The binder in these rounds covers the face of a β-sheet on a ribosomal subunit interface protein from Variovorax sp. JS1663, reaching a histidine-rich loop on one side and a helix on the other. It is a helical minibinder of 93 residues. All structures and binding effects here are computed, and none has been measured.

Target sequence: MRQAVEIRFLGTEASPAVEAAAREKAMKLERFCGDIIACRIGIELAHKHQHQGRRFAVRIQVTVPGQELTISRVDNEDIHVALRDAFDGMRRQLEDVVRRNRDRHAGIDVAWQAQG

Starting binder: SDDEEEDLLDEIAQDFADAANNLDEEEFEKLARRRLKKEGVSIKTIRKEAKEYLKYYKKKIEESKGKPGDRDWYISTYKFQLKAYRRLKKLEQ

In silico complex, binder last:
């Protein structure tokens, strides 16, 4: 099953190489979590503080059933590092969701068993 | 250095923006207070950093007039930052 992947470049030209890298990382994320419906990636050329120079800010939104998860902004001078770090952050968010769902199920099962 | 301090504040602000959008209020407060204690950073400092992100993205929205796709993306980003700012402001009170 294929997730929908959208990539938007803001304040910089689209790069086929960067787009391909982002799609590859999104596919790896889907292998980790098969429930992903959509993955939206924004890549922004940004300069917030004078000392930072030219930085690439990456934002990721992932839609799963019943929830939307966000990595709001990861910056780096190297766009591939920013992408890596943003997707690593999103994987950690997805791991937390899976763990919380298992803990909820385990708690329900234990309580039901204690009755019986 | 001053550059390392700004980068730390940016990292914390980004983490709190994620947490504010992904966690409920009680979970966010717990995470935020733990992280700020760990890093030795005040709530006021991070709230101010979050407000600077609001100013930054408000400017981007204005600058993207005539580029509807870009403008919509910046508005969405502003809304994520606003939720974090509001939660930090509440904790500061």
């Amino acid at each position: 099953m294929r997730q929908a992947v959208e990539i938007r470049f803001l304040g910089t030209e689209a790069s086929p190489a960067v787009e391909a890298a982002a799609r590859e990382k999104a596919m790896k994320l889907e292998r980790f979590c098969g429930d992903i419906i959509a993955c939206r990636i924004g890549i922004e050329l940004a300069h917030k503080h004078q000392h930072q120079g030219r930085r690439f800010a990456v934002r990721i939104q992932v839609t799963v059933p019943g929830q939307e998860l966000t990595i709001s902004r990861v910056d780096n001078e190297d766009i591939h590092v920013a992408l890596r770090d943003a997707f690593d952050g999103m994987r950690r968010q997805l791991e937390d969701v899976v763990r919380r769902n298992r803990d909820r199920h385990a708690g329900i099962d234990v309580a039901w068993q204690a009755q019986g | 250095s001053d550059d390392e301090e700004e980068d730390l504040l940016d990292e914390i602000a980004q983490d709190f923006a994620d947490a504010a959008n992904n966690l409920d209020e009680e979970e966010f407060e717990k995470l935020a207070r733990r992280r700020l204690k760990k890093e030795g950073v005040s709530i006021k400092t991070i709230r101010k950093e979050a407000k600077e992100y609001l100013k930054y993205y408000k400017k981007k929205i204005e600058e993207s007039k005539g580029k509807p796709g870009d403008r919509d993306w910046y508005i969405s980003t502003y809304k994520f930052q606003l939720k974090a700012y509001r939660r930090l402001k509440k904790l500061e009170q």

Each round makes substitutions in the best design so far and is judged against it. Substituted residues always belong to the binder.

Q: N22H/D18N/N21M/Y74A changes helices 1 and 4. N22 touches the target's L69, T70 and Q93, D18 its I71 and S72, and Y74 its L10, while N21 has no steady partner. Is predicted binding up, down or flat?

A: Down. H22 keeps only the target's Q93, N18 bonds to its R73 backbone, and A74 touches nothing steadily. M21 gains the target's I71, but this probably cannot repay the losses.

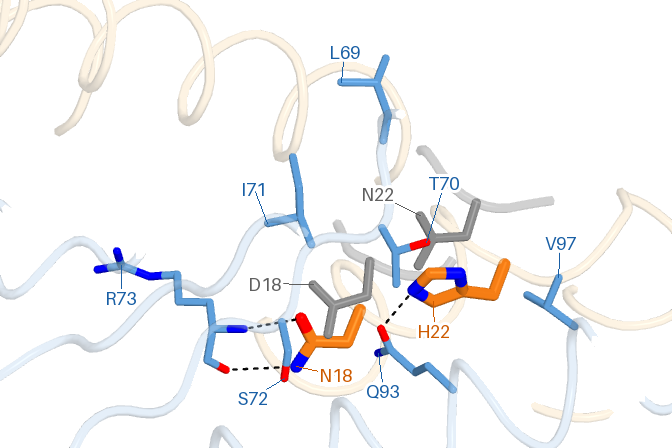
N22H and D18N near the target's T70, S72 and Q93, with old side chains gray, new ones orange and target residues blue. Dashes in these pictures mark polar contacts in a single prediction; the text counts only contacts that most of the models share.

Q: E6D/D18F/N22Q/D70E alters D18 and N22 again, along with E6, which lies against the target's H49 and H51, and D70, which forms a salt bridge with its R8. Is this expected to enhance or reduce affinity?

A: Expected to reduce it greatly. D6 keeps its contacts, but F18 and Q22 lose the hydrogen bonds to the target's S72 and T70, and E70 loses the salt bridge. These polar contacts may need short side chains, though no single substitution can be blamed.

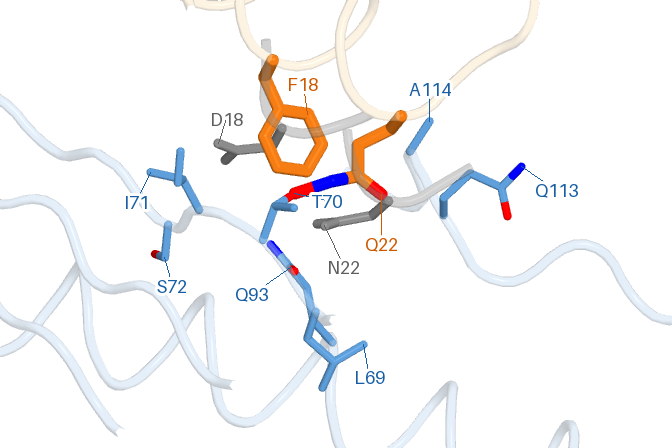
N22Q and D18F beside the target's T70, I71, S72 and Q93.

Q: In E6P/D18M/E27A/E52Q, E6 and D18 start with the same partners, while E27 and E52 only graze the target's R100 and K48. Does the set weaken the modelled interaction?

A: Yes, it does. M18 rests on the target's I71 without bonding to S72, and P6 trades its histidines for Q52. The binder's new Q52 bonds to the target's H49, but the lost hydrogen bonds may count for more.

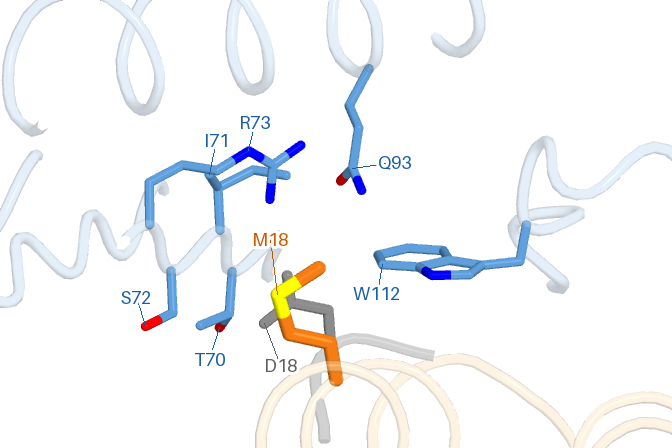
D18M with the target's I71 and S72.

Q: S1N/E27D/D70T/F80Y replaces the noncontacting S1, the marginal E27, the salt-bridging D70, and F80, which rests on the target's Q61 and T70. Is the variant worth pursuing?

A: No, it is predicted to bind worse. T70 in the binder cannot pair with the target's R8, Y80 moves onto its I71, and the unchanged D18 loses its bonds to S72. Any of these could contribute.

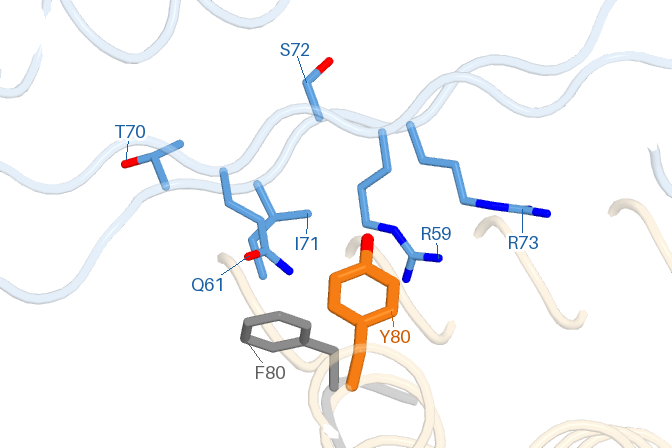
F80Y among the target's Q61, T70 and I71.

Q: D7E lengthens a helix 1 acid that hydrogen-bonds to the target's H51. Does it leave the target bound more firmly?

A: Yes, more firmly in the prediction, and D7E is carried forward. E7 itself only brushes the target's N76, but the binder's D10 and D18 gain salt bridges with its R55 and R73. The benefit may come from helix 1 settling differently.

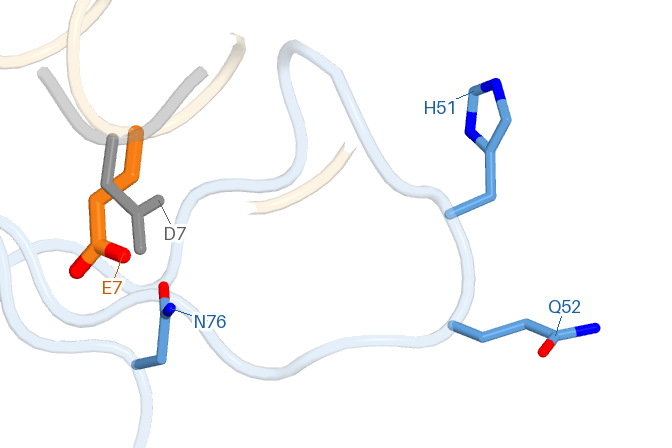
D7E near the target's H51 and N76.

Q: T77M changes a helix 4 threonine that lies against the target's R59. Up, down or flat?

A: Predicted binding is sharply down. M77 lies against the same arginine, so the contacts do not explain the drop.

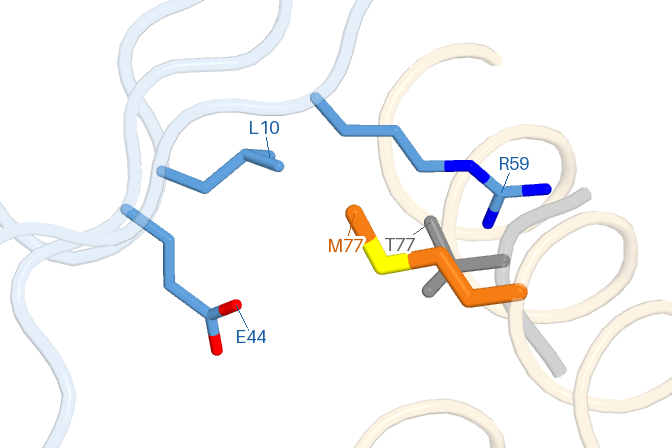
T77M beside the target's R59.

Q: W73A removes a helix 4 ring spread over the target's L10, R40, I41, G42, R59 and Q61. Is it expected to enhance or reduce affinity?

A: Expected to reduce it greatly, and the binder can no longer be placed reliably. Glycine has no side chain, so the target's G42 probably leaves a hollow that tryptophan fills and alanine cannot.

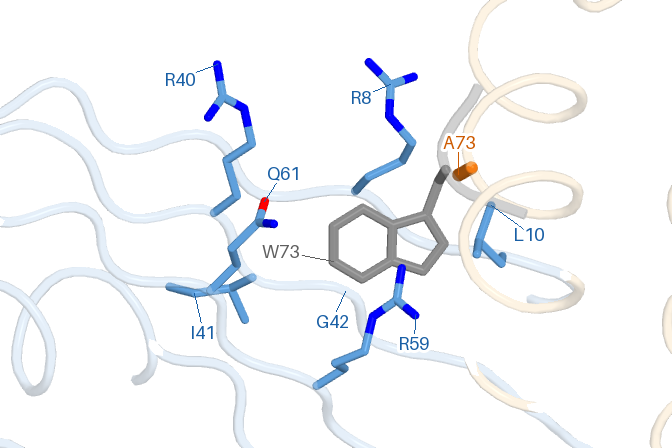
W73A over the target's L10, R40, G42 and R59.

Q: Q14H/Y56H/Y57R/D70W replaces the lightly touching Q14, two helix 3 tyrosines bonded to the target's E44, and the acid paired with its R8. Does this weaken the interaction?

A: Yes, severely in the prediction, with no trustworthy bound arrangement. The new contacts are therefore unknown, and losing several polar anchors at once is only a plausible cause.

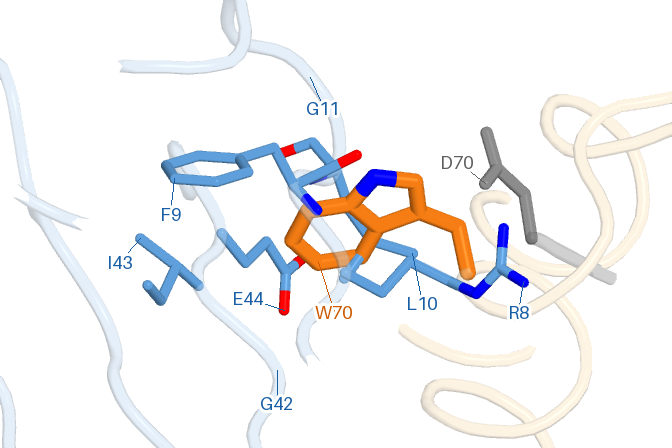
D70W near the target's R8 and L10, with the variant overlaid on the earlier design's pose.

Q: K60R swaps a helix 3 lysine that just reaches the target's E44. Is it worth pursuing?

A: Not for binding, which is predicted to stay about the same, so K60 remains. R60 finds no steady partner, suggesting that this position contributes little.

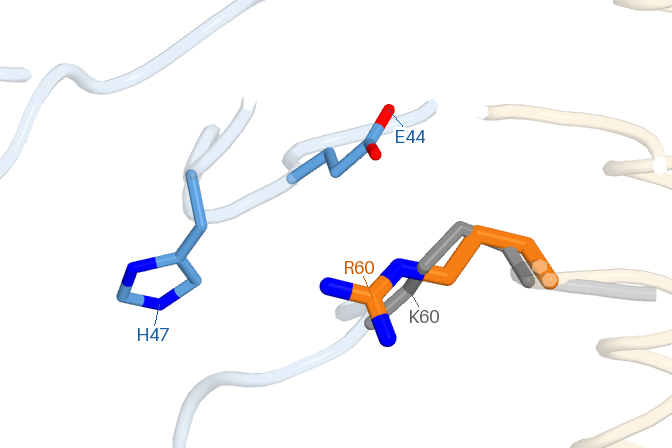
K60R near the target's E44 and H47.

Q: Y57D replaces a tyrosine that rests on the target's E44 and hydrogen-bonds to it. Is the target held more firmly?

A: No, far less firmly in the model. D57 makes no steady contact, and the binder's D18 loses its salt bridge with the target's R73. A short acid probably suits the neighborhood of a glutamate poorly.

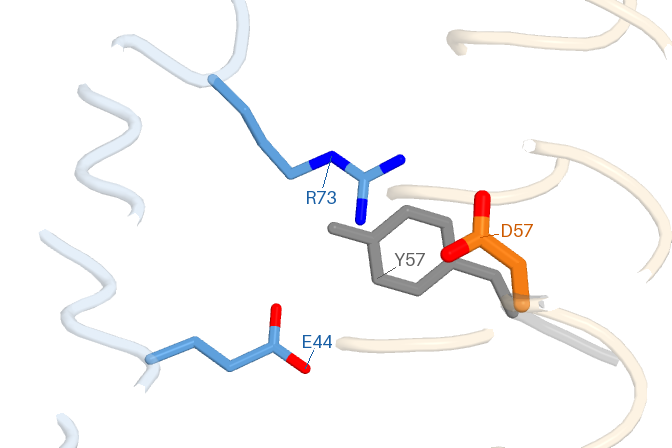
Y57D with the target's E44 and R73.

Q: Y56E changes the adjacent tyrosine, which bonds to the target's E44 and H47 backbone and lies on its A46 and K48. Up, down or flat?

A: Down, by prediction. E56 only skims the target's H47, and the binder's E49 and Y53 lose hold of its K48. The ring seems to supply a broad surface that glutamate lacks.

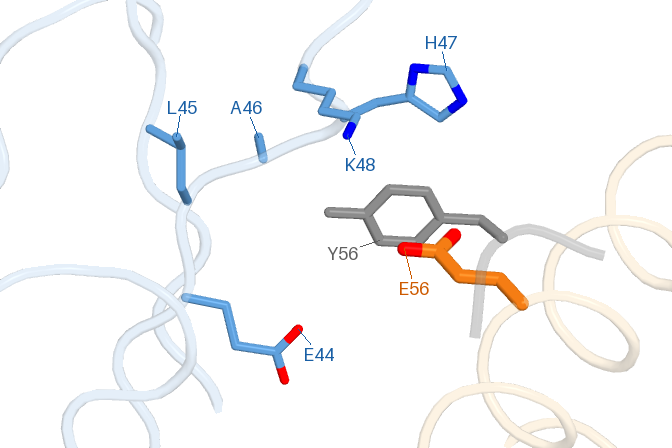
Y56E beside the target's E44, A46, H47 and K48.

Q: W73V puts a branched hydrophobic residue where tryptophan covers the sheet around the target's G42. Is it expected to enhance or reduce affinity?

A: Expected to reduce it greatly, again without a dependable pose. Taken with alanine, this suggests that the site needs a large, flat side chain and that hydrophobicity alone is insufficient.

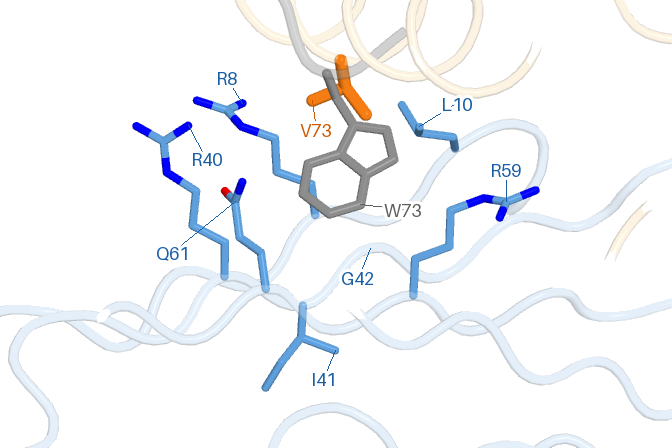
W73V over the target's L10, G42 and R59.

Q: N22T alters the asparagine that touches the target's L69 and bonds to its T70 backbone. Does it weaken the interaction?

A: Yes, the predicted weakening is large. The binder shifts, T22 hardly meets the target, and D18 loses its contacts with the target's I71 and S72 backbone. The asparagine amide probably holds helix 1 in register along this strand.

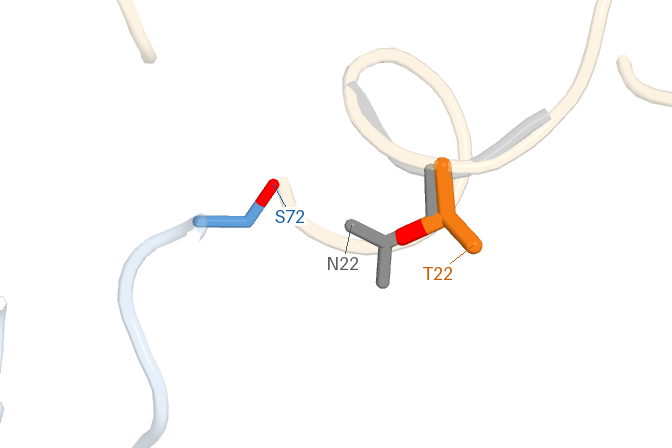
N22T near the target's S72, with the old binder overlaid on the new pose.

Q: D15E/D18N/N22D/E52Q changes that same N22, the lightly touching D15 and E52, and D18, which grips the target's I71, S72 and R73. Is the variant worth pursuing?

A: No, it is predicted to bind far worse. N18 keeps a bond to the target's S72 backbone but loses the salt bridge, and D22 bonds to its Q93 instead of T70. Aspartate cannot donate a hydrogen bond as asparagine does, which may matter, although the substitutions are not separated.

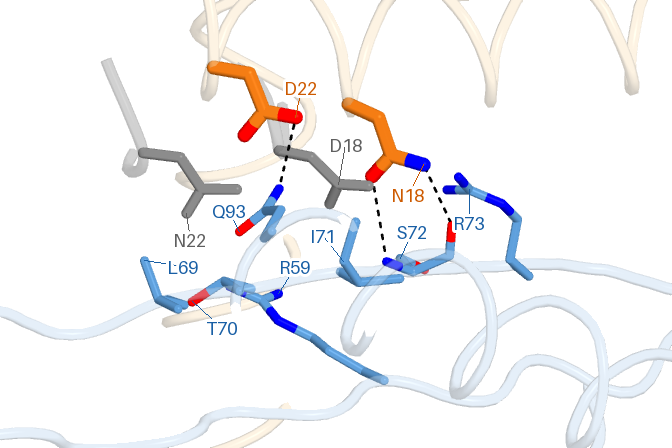
D18N and N22D along the target's T70, S72, R73 and Q93.

Q: D10N neutralizes the helix 1 acid paired with the target's R55. Is the target bound more firmly?

A: No, less firmly according to the model. N10 hydrogen-bonds to the target's K48 instead. Since size hardly changes, the missing charge is the likely cause.

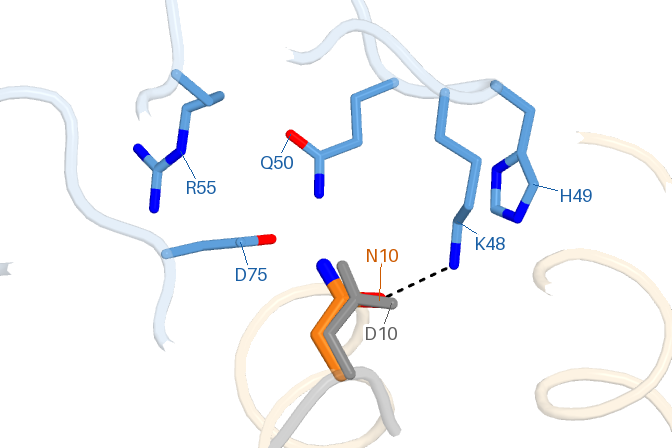
D10N near the target's K48 and R55.

Q: Y53N shrinks a helix 3 tyrosine that leans on the target's K48. Up, down or flat?

A: Up in the prediction, so Y53N joins D7E. N53 still touches the target's K48 and now hydrogen-bonds to it, while the binder's N21 gains a bond to the target's E68 backbone. A compact amide may suit the lysine's charged tip better than a ring.

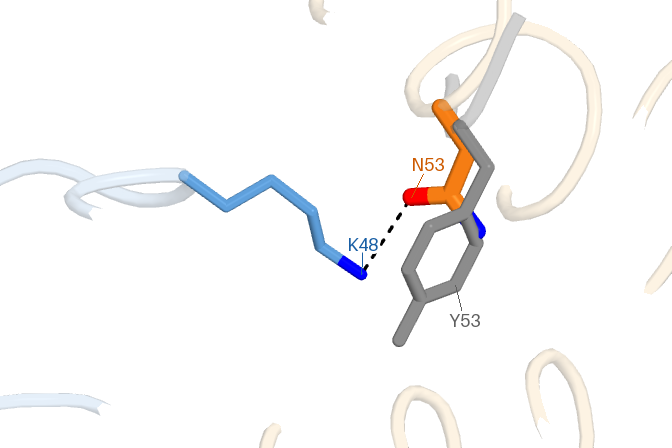
Y53N beside the target's K48.

Q: E5L/L23Y/T77M/F80T changes E5 and the loop residue L23, neither in steady contact, plus T77, now bonded to the target's R59, and F80, resting on its R59 and T70. Is this expected to enhance or reduce affinity?

A: Expected to enhance it, and all four are kept. Y23 bonds to the target's Q93 and D96 and lies against its R100, extending the interface along the helix. M77 rests on the target's R59, T80 bonds to it, and L5 stays clear. T77M fared badly alone, so its companions may offset it or change its setting.

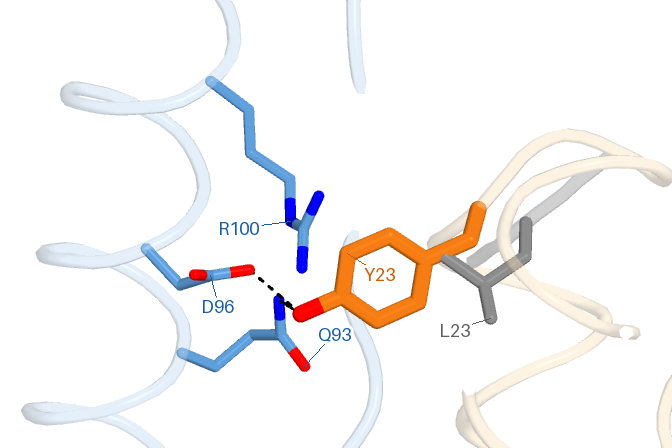
L23Y against the target's Q93, D96 and R100.

Q: Y23V replaces the tyrosine that now meets the target's Q93, D96 and R100. Does it weaken the modelled interaction?

A: Yes. V23 scarcely reaches the target's R100, and the binder's E27 loses contact with it too. This supports a real contribution from tyrosine's reach and hydroxyl group.

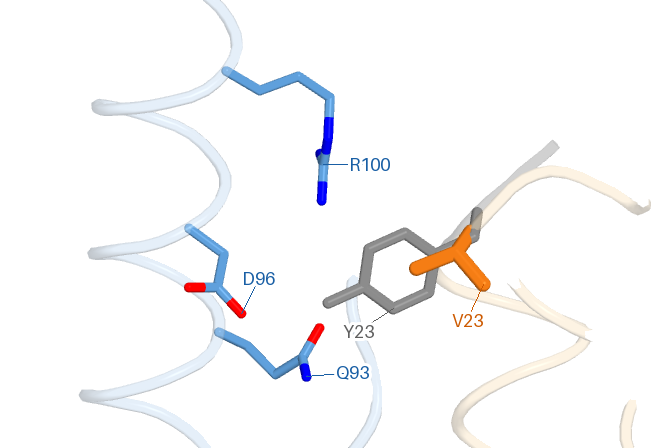
Y23V near the target's Q93, D96 and R100.

Q: In E7T/D10N/D18Y/L31M, E7 starts bonded to the target's N76, D10 paired with its K48 and R55, D18 gripping its T70 to S72, and L31 without a steady partner. Is the variant worth pursuing?

A: No, predicted binding is far worse. The binder shifts, with Y18 moving to the target's Q93, D96 and V97 and N10 to its R73 backbone. Removing three acids together probably unseats helix 1.

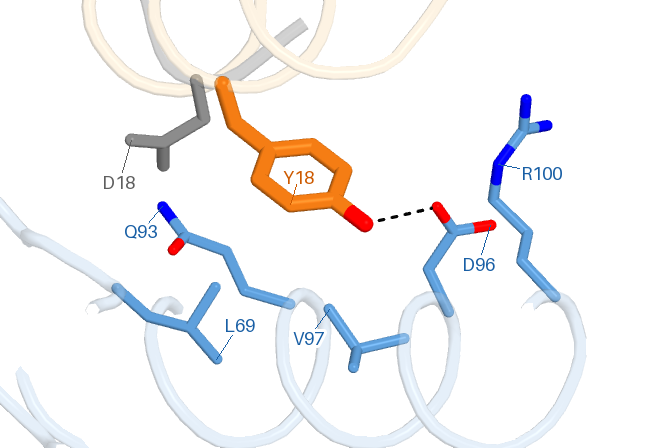
D18Y near the target's Q93, D96 and V97, with the old binder overlaid on the new pose.

The best design overall carries E5L/D7E/L23Y/Y53N/T77M/F80T. It is predicted to bind far better than the starting binder, and its interface is modelled with confidence.

Final binder: SDDELEELLDEIAQDFADAANNYDEEEFEKLARRRLKKEGVSIKTIRKEAKENLKYYKKKIEESKGKPGDRDWYISMYKTQLKAYRRLKKLEQ

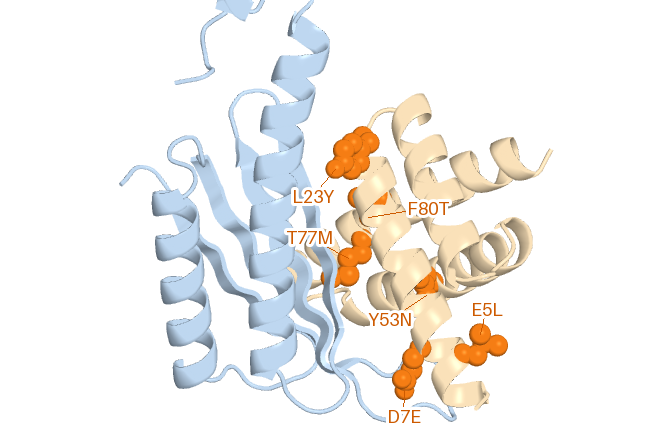
The final complex, with the target pale blue, the binder pale orange and the side chains that differ from the start as orange spheres.

The predictions favor a large aromatic anchor, the binder's W73, over the target's G42, with short polar side chains along helix 1. There, N22 bonds to the target's T70 backbone, D18 to its S72, and D10 pairs with its K48 and R55. Glutamate is preferred to aspartate at binder position 7. The binder's Y23 suits the target's helix, Y56 and Y57 suit the area around its E44, and N53 suits its K48. Keeping D70 opposite the target's R8 also looks sensible, though it was never changed alone, and the same caveat applies to D18.

The predictions argue against small residues at binder position 73, acids at 56 or 57, valine at 23, neutralizing D10, replacing N22, and introducing M77 on its own.